Interface changes in a nanobody designed against an Acinetobacter isomerase

The target was 5-carboxymethyl-2-hydroxymuconate Delta-isomerase from Acinetobacter.

Target sequence: MPHLIANYSENIKDLKVKELLLNMNKALFSTGLFATSEEIKSRGQCNYDVVIGLDSKEEAYLHIILYILSGRNDEEKDYLSRTLLKTVEQEITTTKREEISIQICIEVTEIDRKSYNKKII

Starting nanobody, numbered sequentially along the chain: QVQLQESGGGLVQAGGSLRLSCAASGNTDNILAMGWYRQAPGKERELVASILRNGVTFYADSVKGRFTISRDNAKNTVYLQMNSLKPEDTAVYYCAARDLGSRGGSLFDPRGYDYWGQGTQVTVSS

Computed backbone of the complex, before any changes:
């Protein structure tokens, strides 16, 4: 644990998804809130059926959900959220070539420690 | 493998200031966070302030605006500047460090810290 899911709309052209995921994992590890980098797992999901507002054509959507075990306070979760937002903004800004508005939405969600299990085989 | 040594505690009048120091020695290259905890008689140990390797800081609500944590990397030393001290700040103050491969988790949970100093007494008289 943690798990990160990046849901992005297909109209974000030339998004380097694996580089974005790696940079987010690095940023999370650099916070010192995760003891090992090997436990940080992230994936991207491309979405084709996306509607923003009342079907705005010049918008894109990137929704990131970070799942962490319970026990962190609101200030720590806010720090994680802002760290991810900054990382995503920097990555998008350096690779963006089109005039499309991208809504970047970050949320941090707790998973109950009592019912979470992990094993490496 | 990491030793923590606190200094700077003492007796001070309410409204006064103290500066605590925590020198880290040994294998300090893998320290992810350092901080200060305090424990008053009959109370549980609580976080006062924490500083991450990248310089980001966290504070207990009860000390925000009065206490400042800082770090001198050349000396492997973390400081706690305590201003506008109140009688309720009276406690034993402990330095703590979180190492790579620790339990992780909240900086406010003492179980996530691998190394502890022996503590220094701070007494604030009214």
């Amino acid at each position: 644990m943690p798990h990160l899911i990046a849901n992005y709309s297909e109209n974000i052209k030339d998004l380097k998804v694996k580089e974005l995921l790696l940079n987010m994992n690095k940023a999370l590890f650099s916070t010192g809130l995760f003891a090992t980098s090997e436990e940080i797992k992230s994936r991207g999901q491309c979405n084709y059926d996306v509607v923003i507002g009342l079907d705005s054509k010049e918008e894109a959507y990137l929704h990131i959900i970070l799942y962490i075990l319970s026990g962190r306070n609101d200030e720590e979760k806010d720090y994680l959220s802002r760290t991810l937002l900054k990382t995503v903004e920097q990555e998008i800004t350096t690779t963006k070539r089109e005039e499309i508005s991208i809504q970047i939405c970050i949320e941090v969600t707790e998973i109950d420690r009592k019912s979470y299990n992990k094993k490496i085989i | 493998q990491v030793q923590l040594q606190e200094s700077g505690g003492g007796l001070v009048q309410a409204g006064g200031s103290l500066r605590l120091s925590c020198a880290a020695s040994g294998n300090t290259d893998n320290i992810l966070a350092m901080g200060w905890y305090r424990q008053a008689p009959g109370k549980e140990r609580e976080l006062v302030a924490s500083i991450l390797r990248n310089g980001v800081t966290f504070y207990a609500d009860s000390v925000k605006g009065r206490f400042t944590i800082s770090r001198d990397n050349a000396k492997n030393t973390v400081y706690l500047q305590m201003n506008s001290l109140k009688p309720e700040d009276t406690a034993v103050y402990y330095c703590a460090a979180r190492d790579l491969g620790s339990r992780g988790g909240s900086l406010f949970d003492p179980r996530g810290y691998d190394y502890w100093g022996q503590g220094t007494q701070v007494t604030v008289s009214s």

All structures and binding effects described here were computed, and only experiments could confirm them.

Round 1 made the binder change L107R in CDR3, and predicted binding was greatly reduced. The leucine had rested against target L33, with its backbone hydrogen-bonded to target E76. The variant could not be placed reliably, which suggested that a charged side chain suited this nonpolar contact poorly.

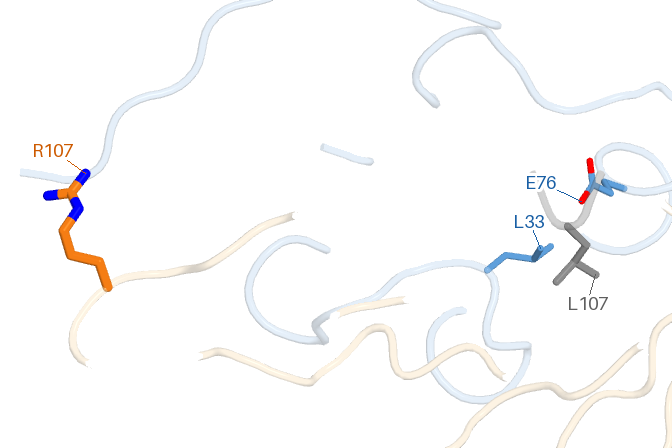
L107R is laid onto the earlier pose, with the old side chain gray, the new one orange, and target L33 and E76 blue. Each close-up shows one of several predicted models, with close polar atoms joined by dashes; only those that persist from model to model count as bonds in the text.

Round 2 combined F58Q, S102A and L107Q, with a strongly negative predicted effect. Binder F58 in CDR2 had lain against target E75, E76 and Y79, while S102 in CDR3 only grazed target A35. No dependable pose emerged. Polar amides may have been poor substitutes for the hydrophobic side chains at 58 and 107, but no change was isolated.

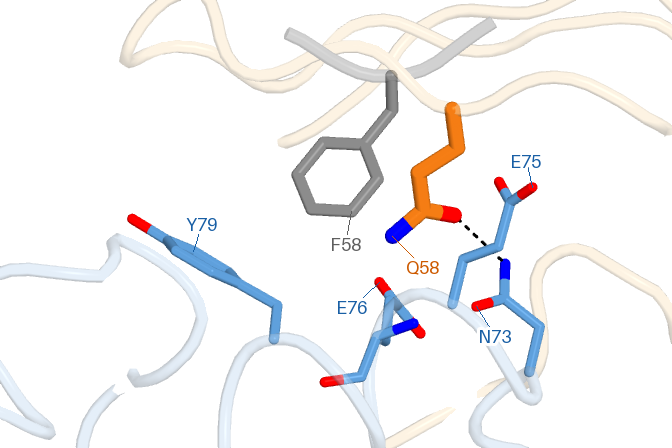
F58Q is shown with target N73, E75, E76 and Y79.

In round 3, R98E, G101Q and L107K together were expected to reduce affinity sharply. Binder R98 had hydrogen-bonded to the backbone of target G32, and G101 had skimmed target A35. Glutamate cannot replace arginine as a donor, and lysine again put charge at 107, but the binding mode was too uncertain to separate these explanations.

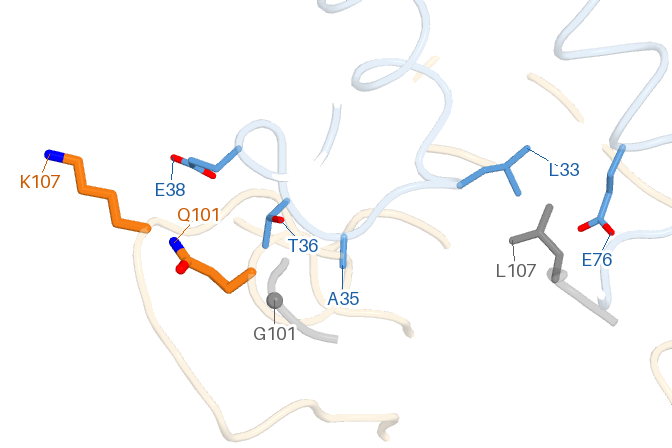
L107K and G101Q are laid onto the earlier pose beside target L33, A35, T36, E38 and E76.

Round 4 tried L32Y in CDR1, and predicted binding was reduced. Where leucine had scarcely reached target G32, tyrosine pressed against it and hydrogen-bonded to its backbone. However, binder R98 lost its own bond to that backbone, and other CDR3 contacts shifted. The new bond apparently did not repay what it displaced.

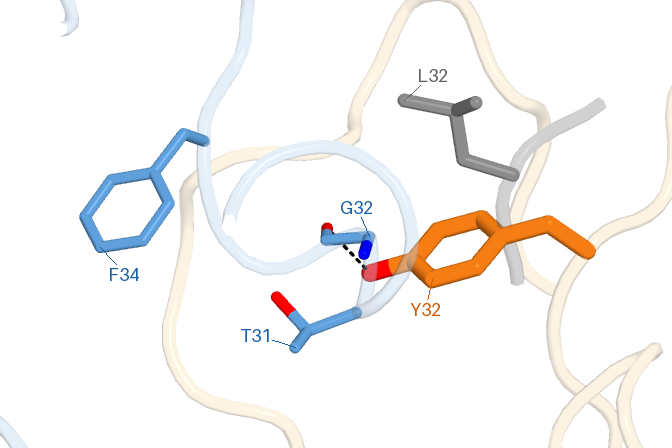
L32Y is shown with target T31, G32 and F34.

S106G, in round 5, had a large negative predicted effect. This CDR3 serine had contacted target R72 and hydrogen-bonded to target E76. The glycine variant had no convincing placement, perhaps because it lacked the hydroxyl or made the loop too flexible.

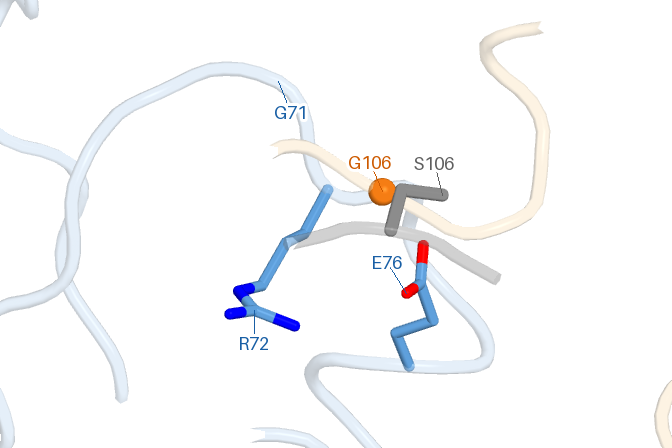
S106G appears beside target G71, R72 and E76.

Round 6 introduced N54Q in CDR2 and left predicted binding essentially unchanged. The longer amide exchanged a hydrogen bond to target Y79 for one to the backbone of target S30, seemingly an even trade. The starting sequence remained the working design.

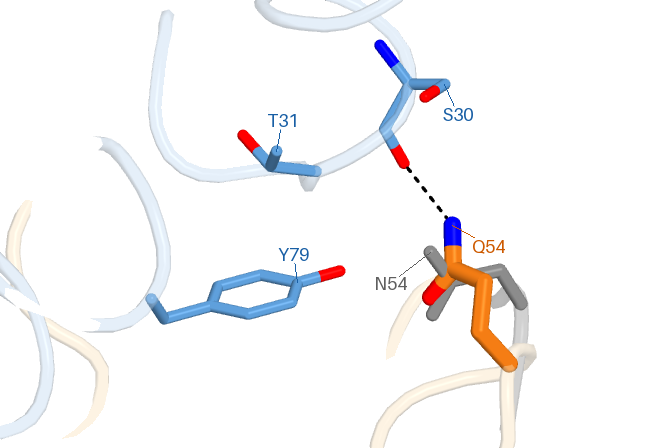
N54Q is shown with target S30, T31 and Y79.

In round 7, L107F improved predicted binding and entered the working design. Phenylalanine kept the contact with target L33 and the backbone hydrogen bond to target E76, and its larger ring probably filled the site better. Nearby, binder R103 replaced L100 against target F29 and hydrogen-bonded to its backbone, although binder D61 came close to the like charge of target E75.

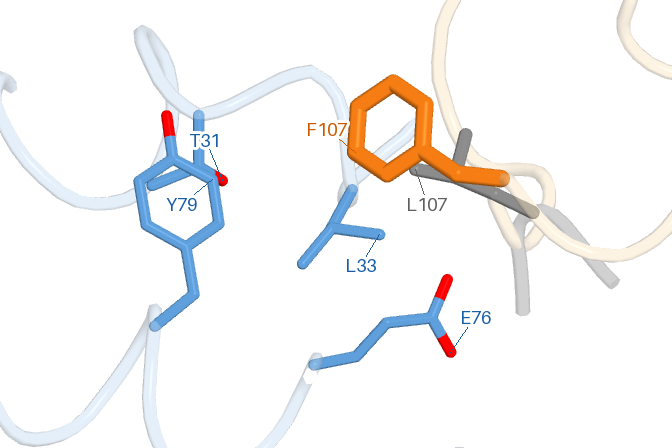
L107F appears among target T31, L33, E76 and Y79.

Round 8 tested V56N, which was expected to reduce affinity greatly. The CDR2 valine had sat against target Y79, and the variant could not be positioned with confidence. A polar amide was probably a poor partner for that aromatic ring.

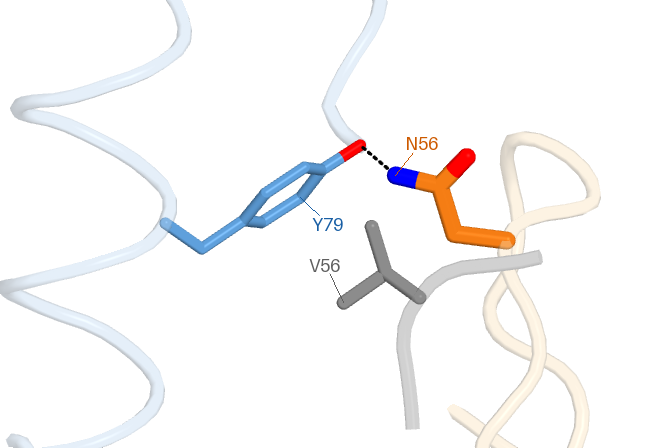
V56N is shown beside target Y79.

Round 9 made F108Y in CDR3, and the predicted effect was positive. The ring still lay against target N73 and E76, and a new hydrogen bond to target E75 plausibly explained the gain. Binder G105 also formed a backbone-to-backbone hydrogen bond with target L33, and binder L32 and L100 settled against target G32 and S30 as R103 lost contacts. The change was kept.

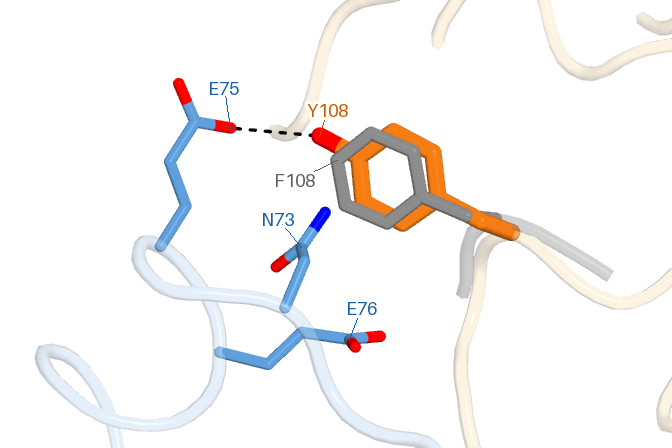
F108Y is shown with target N73, E75 and E76.

D99L, in round 10, was expected to enhance affinity and was carried forward. Neither residue at this CDR3 position touched the target consistently, so direct contacts did not explain the result. Binder D61 no longer sat near target E75, which hinted at an indirect relief of repulsion.

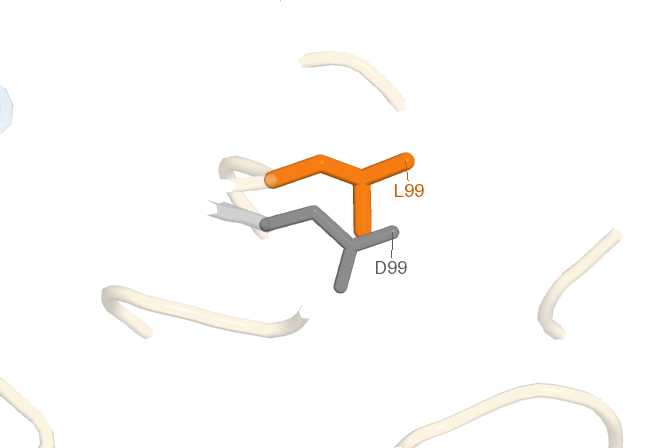
D99L is shown with no target residue close enough to draw.

Round 11 combined L32V, N54D and S102T, and predicted binding improved. Valine maintained the contact with target G32, and threonine, like serine, only brushed target A35. Aspartate kept the hydrogen bond to target Y79 and added close contact with that residue. This was the clearest structural difference, but the credit could not be divided, and all three changes joined the working design.

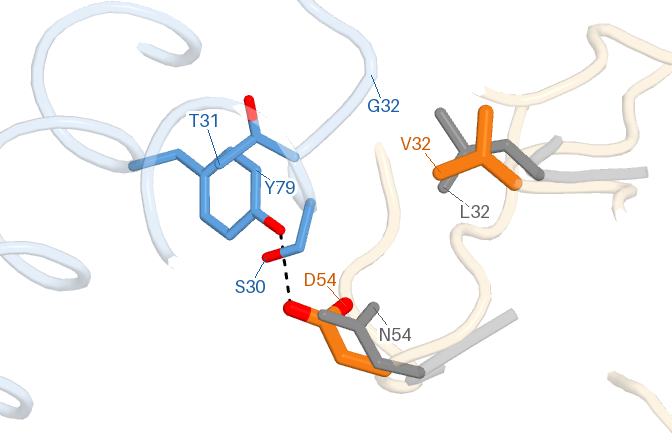
L32V and N54D appear with target S30, T31, G32 and Y79.

In round 12, L52R in CDR2 had a strongly negative predicted effect. Leucine had leaned on target Y79. With arginine the nanobody adopted a different pose, in which the new residue hydrogen-bonded to the backbones of target F29 and F34 and touched F29 and A35. These contacts apparently could not make up for losing the earlier arrangement.

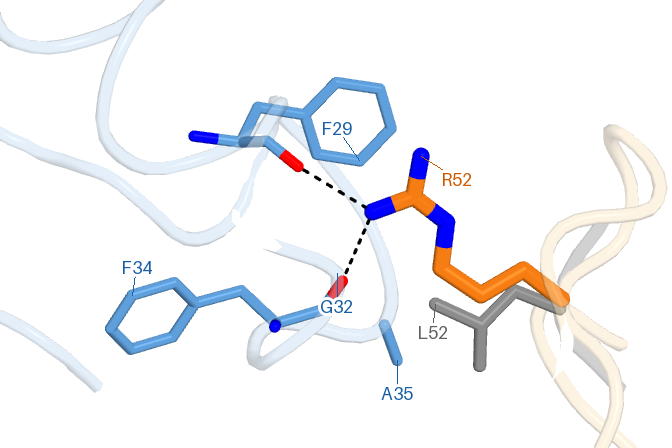
L52R is shown near target F29, G32, F34 and A35, with the old binder laid onto the new pose.

Round 13 tried G104L in CDR3, and predicted binding fell steeply. Glycine had lightly skirted the target loop from G32 to A35. Leucine also made only glancing contacts, and neighbouring G105 lost its backbone bond to target L33. The binder loop may have needed glycine's small size or backbone freedom to form that bond.

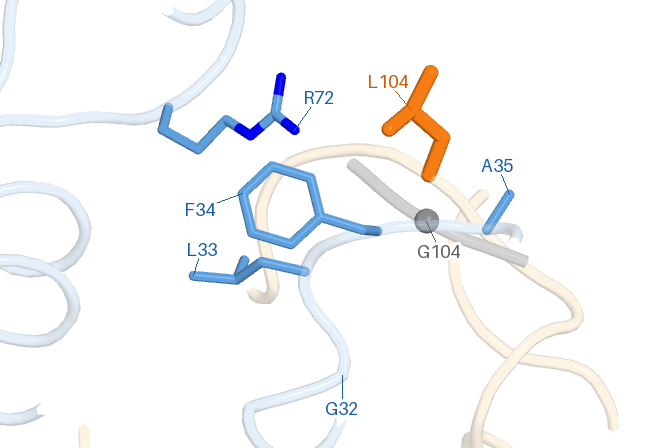
G104L appears beside target G32, L33, F34, A35 and R72.

With Y108W in round 14, predicted binding was about the same. Tryptophan preserved the contacts with target N73 and E76 but gave up the hydrogen bond to target E75. Its broader ring may have compensated. Tyrosine stayed in the working design.

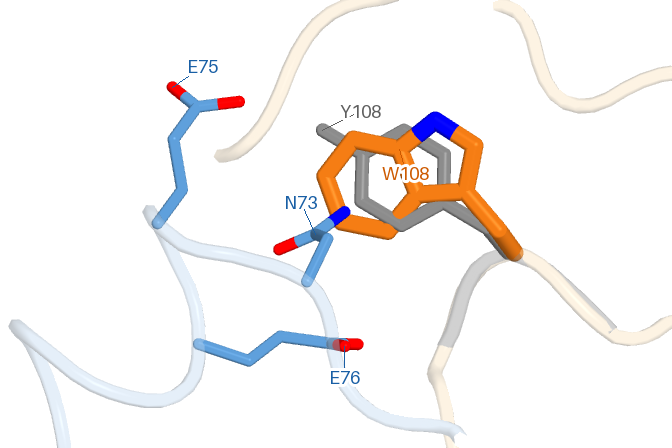
Y108W is shown with target N73, E75 and E76.

Round 15 brought together D54N, R103E and F107L, which were expected to reduce affinity substantially. Asparagine retained only the hydrogen bond to target Y79, and leucine lost the contacts phenylalanine had made against target G32 and E76, though the backbone bond survived. Binder E103 sat near the like charge of target E39, and binder G105 and L100 lost their interactions with target L33 and S30. Looser packing and repulsion could both have contributed.

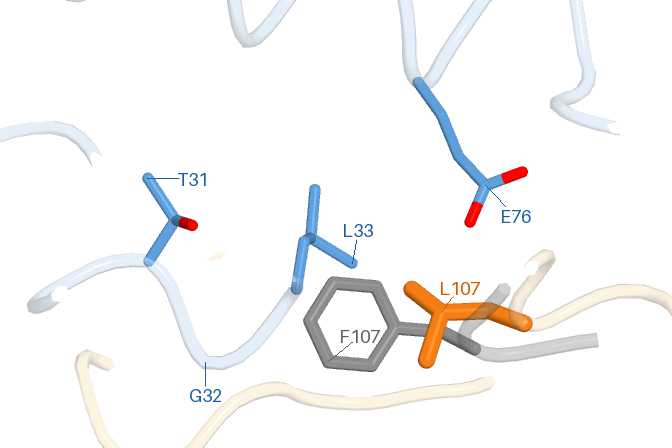
F107L appears among target T31, G32, L33 and E76.

Round 16 made G104Q, G105R and S106D, and the predicted effect was strongly negative. Binder G105 and S106 had hydrogen-bonded to target L33 and E76 respectively, and the variant yielded no trustworthy pose. Replacing both glycines may have distorted the loop, and aspartate may have repelled target E76, but these effects were not separated.

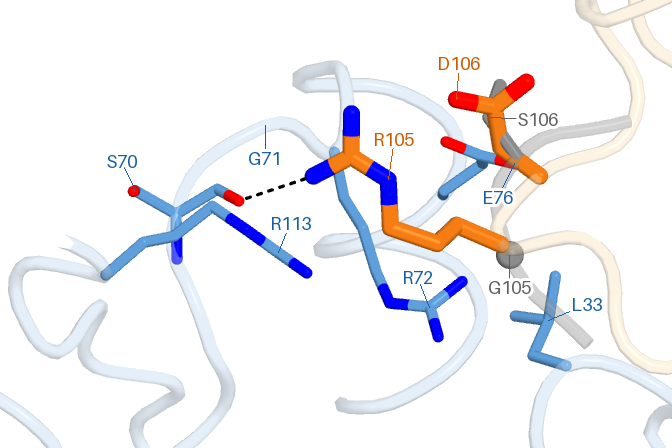
S106D and G105R are shown with target L33, S70, G71, R72, E76 and R113.

The working design from round 11 was the best overall. It carried L32V, N54D, D99L, S102T, L107F and F108Y, its interface was modelled with confidence, and its predicted binding was greatly improved over the start.

Final sequence: QVQLQESGGGLVQAGGSLRLSCAASGNTDNIVAMGWYRQAPGKERELVASILRDGVTFYADSVKGRFTISRDNAKNTVYLQMNSLKPEDTAVYYCAARLLGTRGGSFYDPRGYDYWGQGTQVTVSS

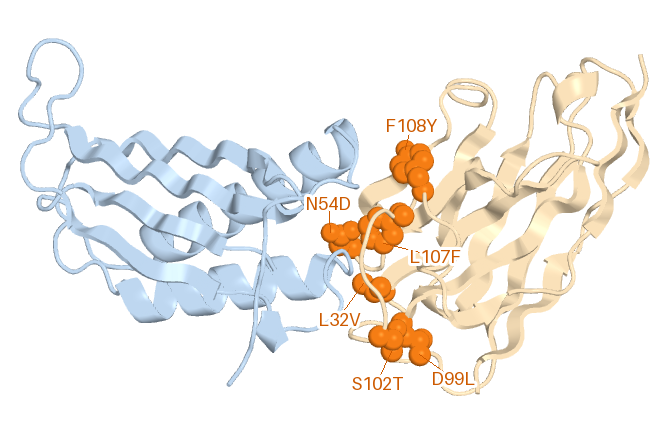
The final complex is shown with the target pale blue, the binder pale orange, and side chains that differ from the start as orange spheres.

The predictions favored a binder that covered both the target helix bearing E75, E76 and Y79 and the target loop around G32 and L33. Around target Y79, they favored hydrophobic side chains at binder 52, 56 and 58, with a hydrogen-bonding residue at 54. Binder 107 did best with phenylalanine against target L33, and 108 with tyrosine or tryptophan against target N73 and E76. The favored polar links ran from binder R98 to the backbone of target G32, from binder G105 to the backbone of target L33, and from binder S106 to target E76. A salt bridge from framework K64 to target E75 was present in both the starting and final designs but was never tested.

The predictions disfavored arginine at binder 52 or 107, asparagine at 56, bulky replacements at 32 or 104, and glycine at 106. The case for keeping F58, R98 and G105, and for avoiding an acid at 103, rested on combined changes and was less certain. Overall, they favored preserving the nonpolar contacts and the small residues from 104 to 106, with aromatic side chains at 107 and 108.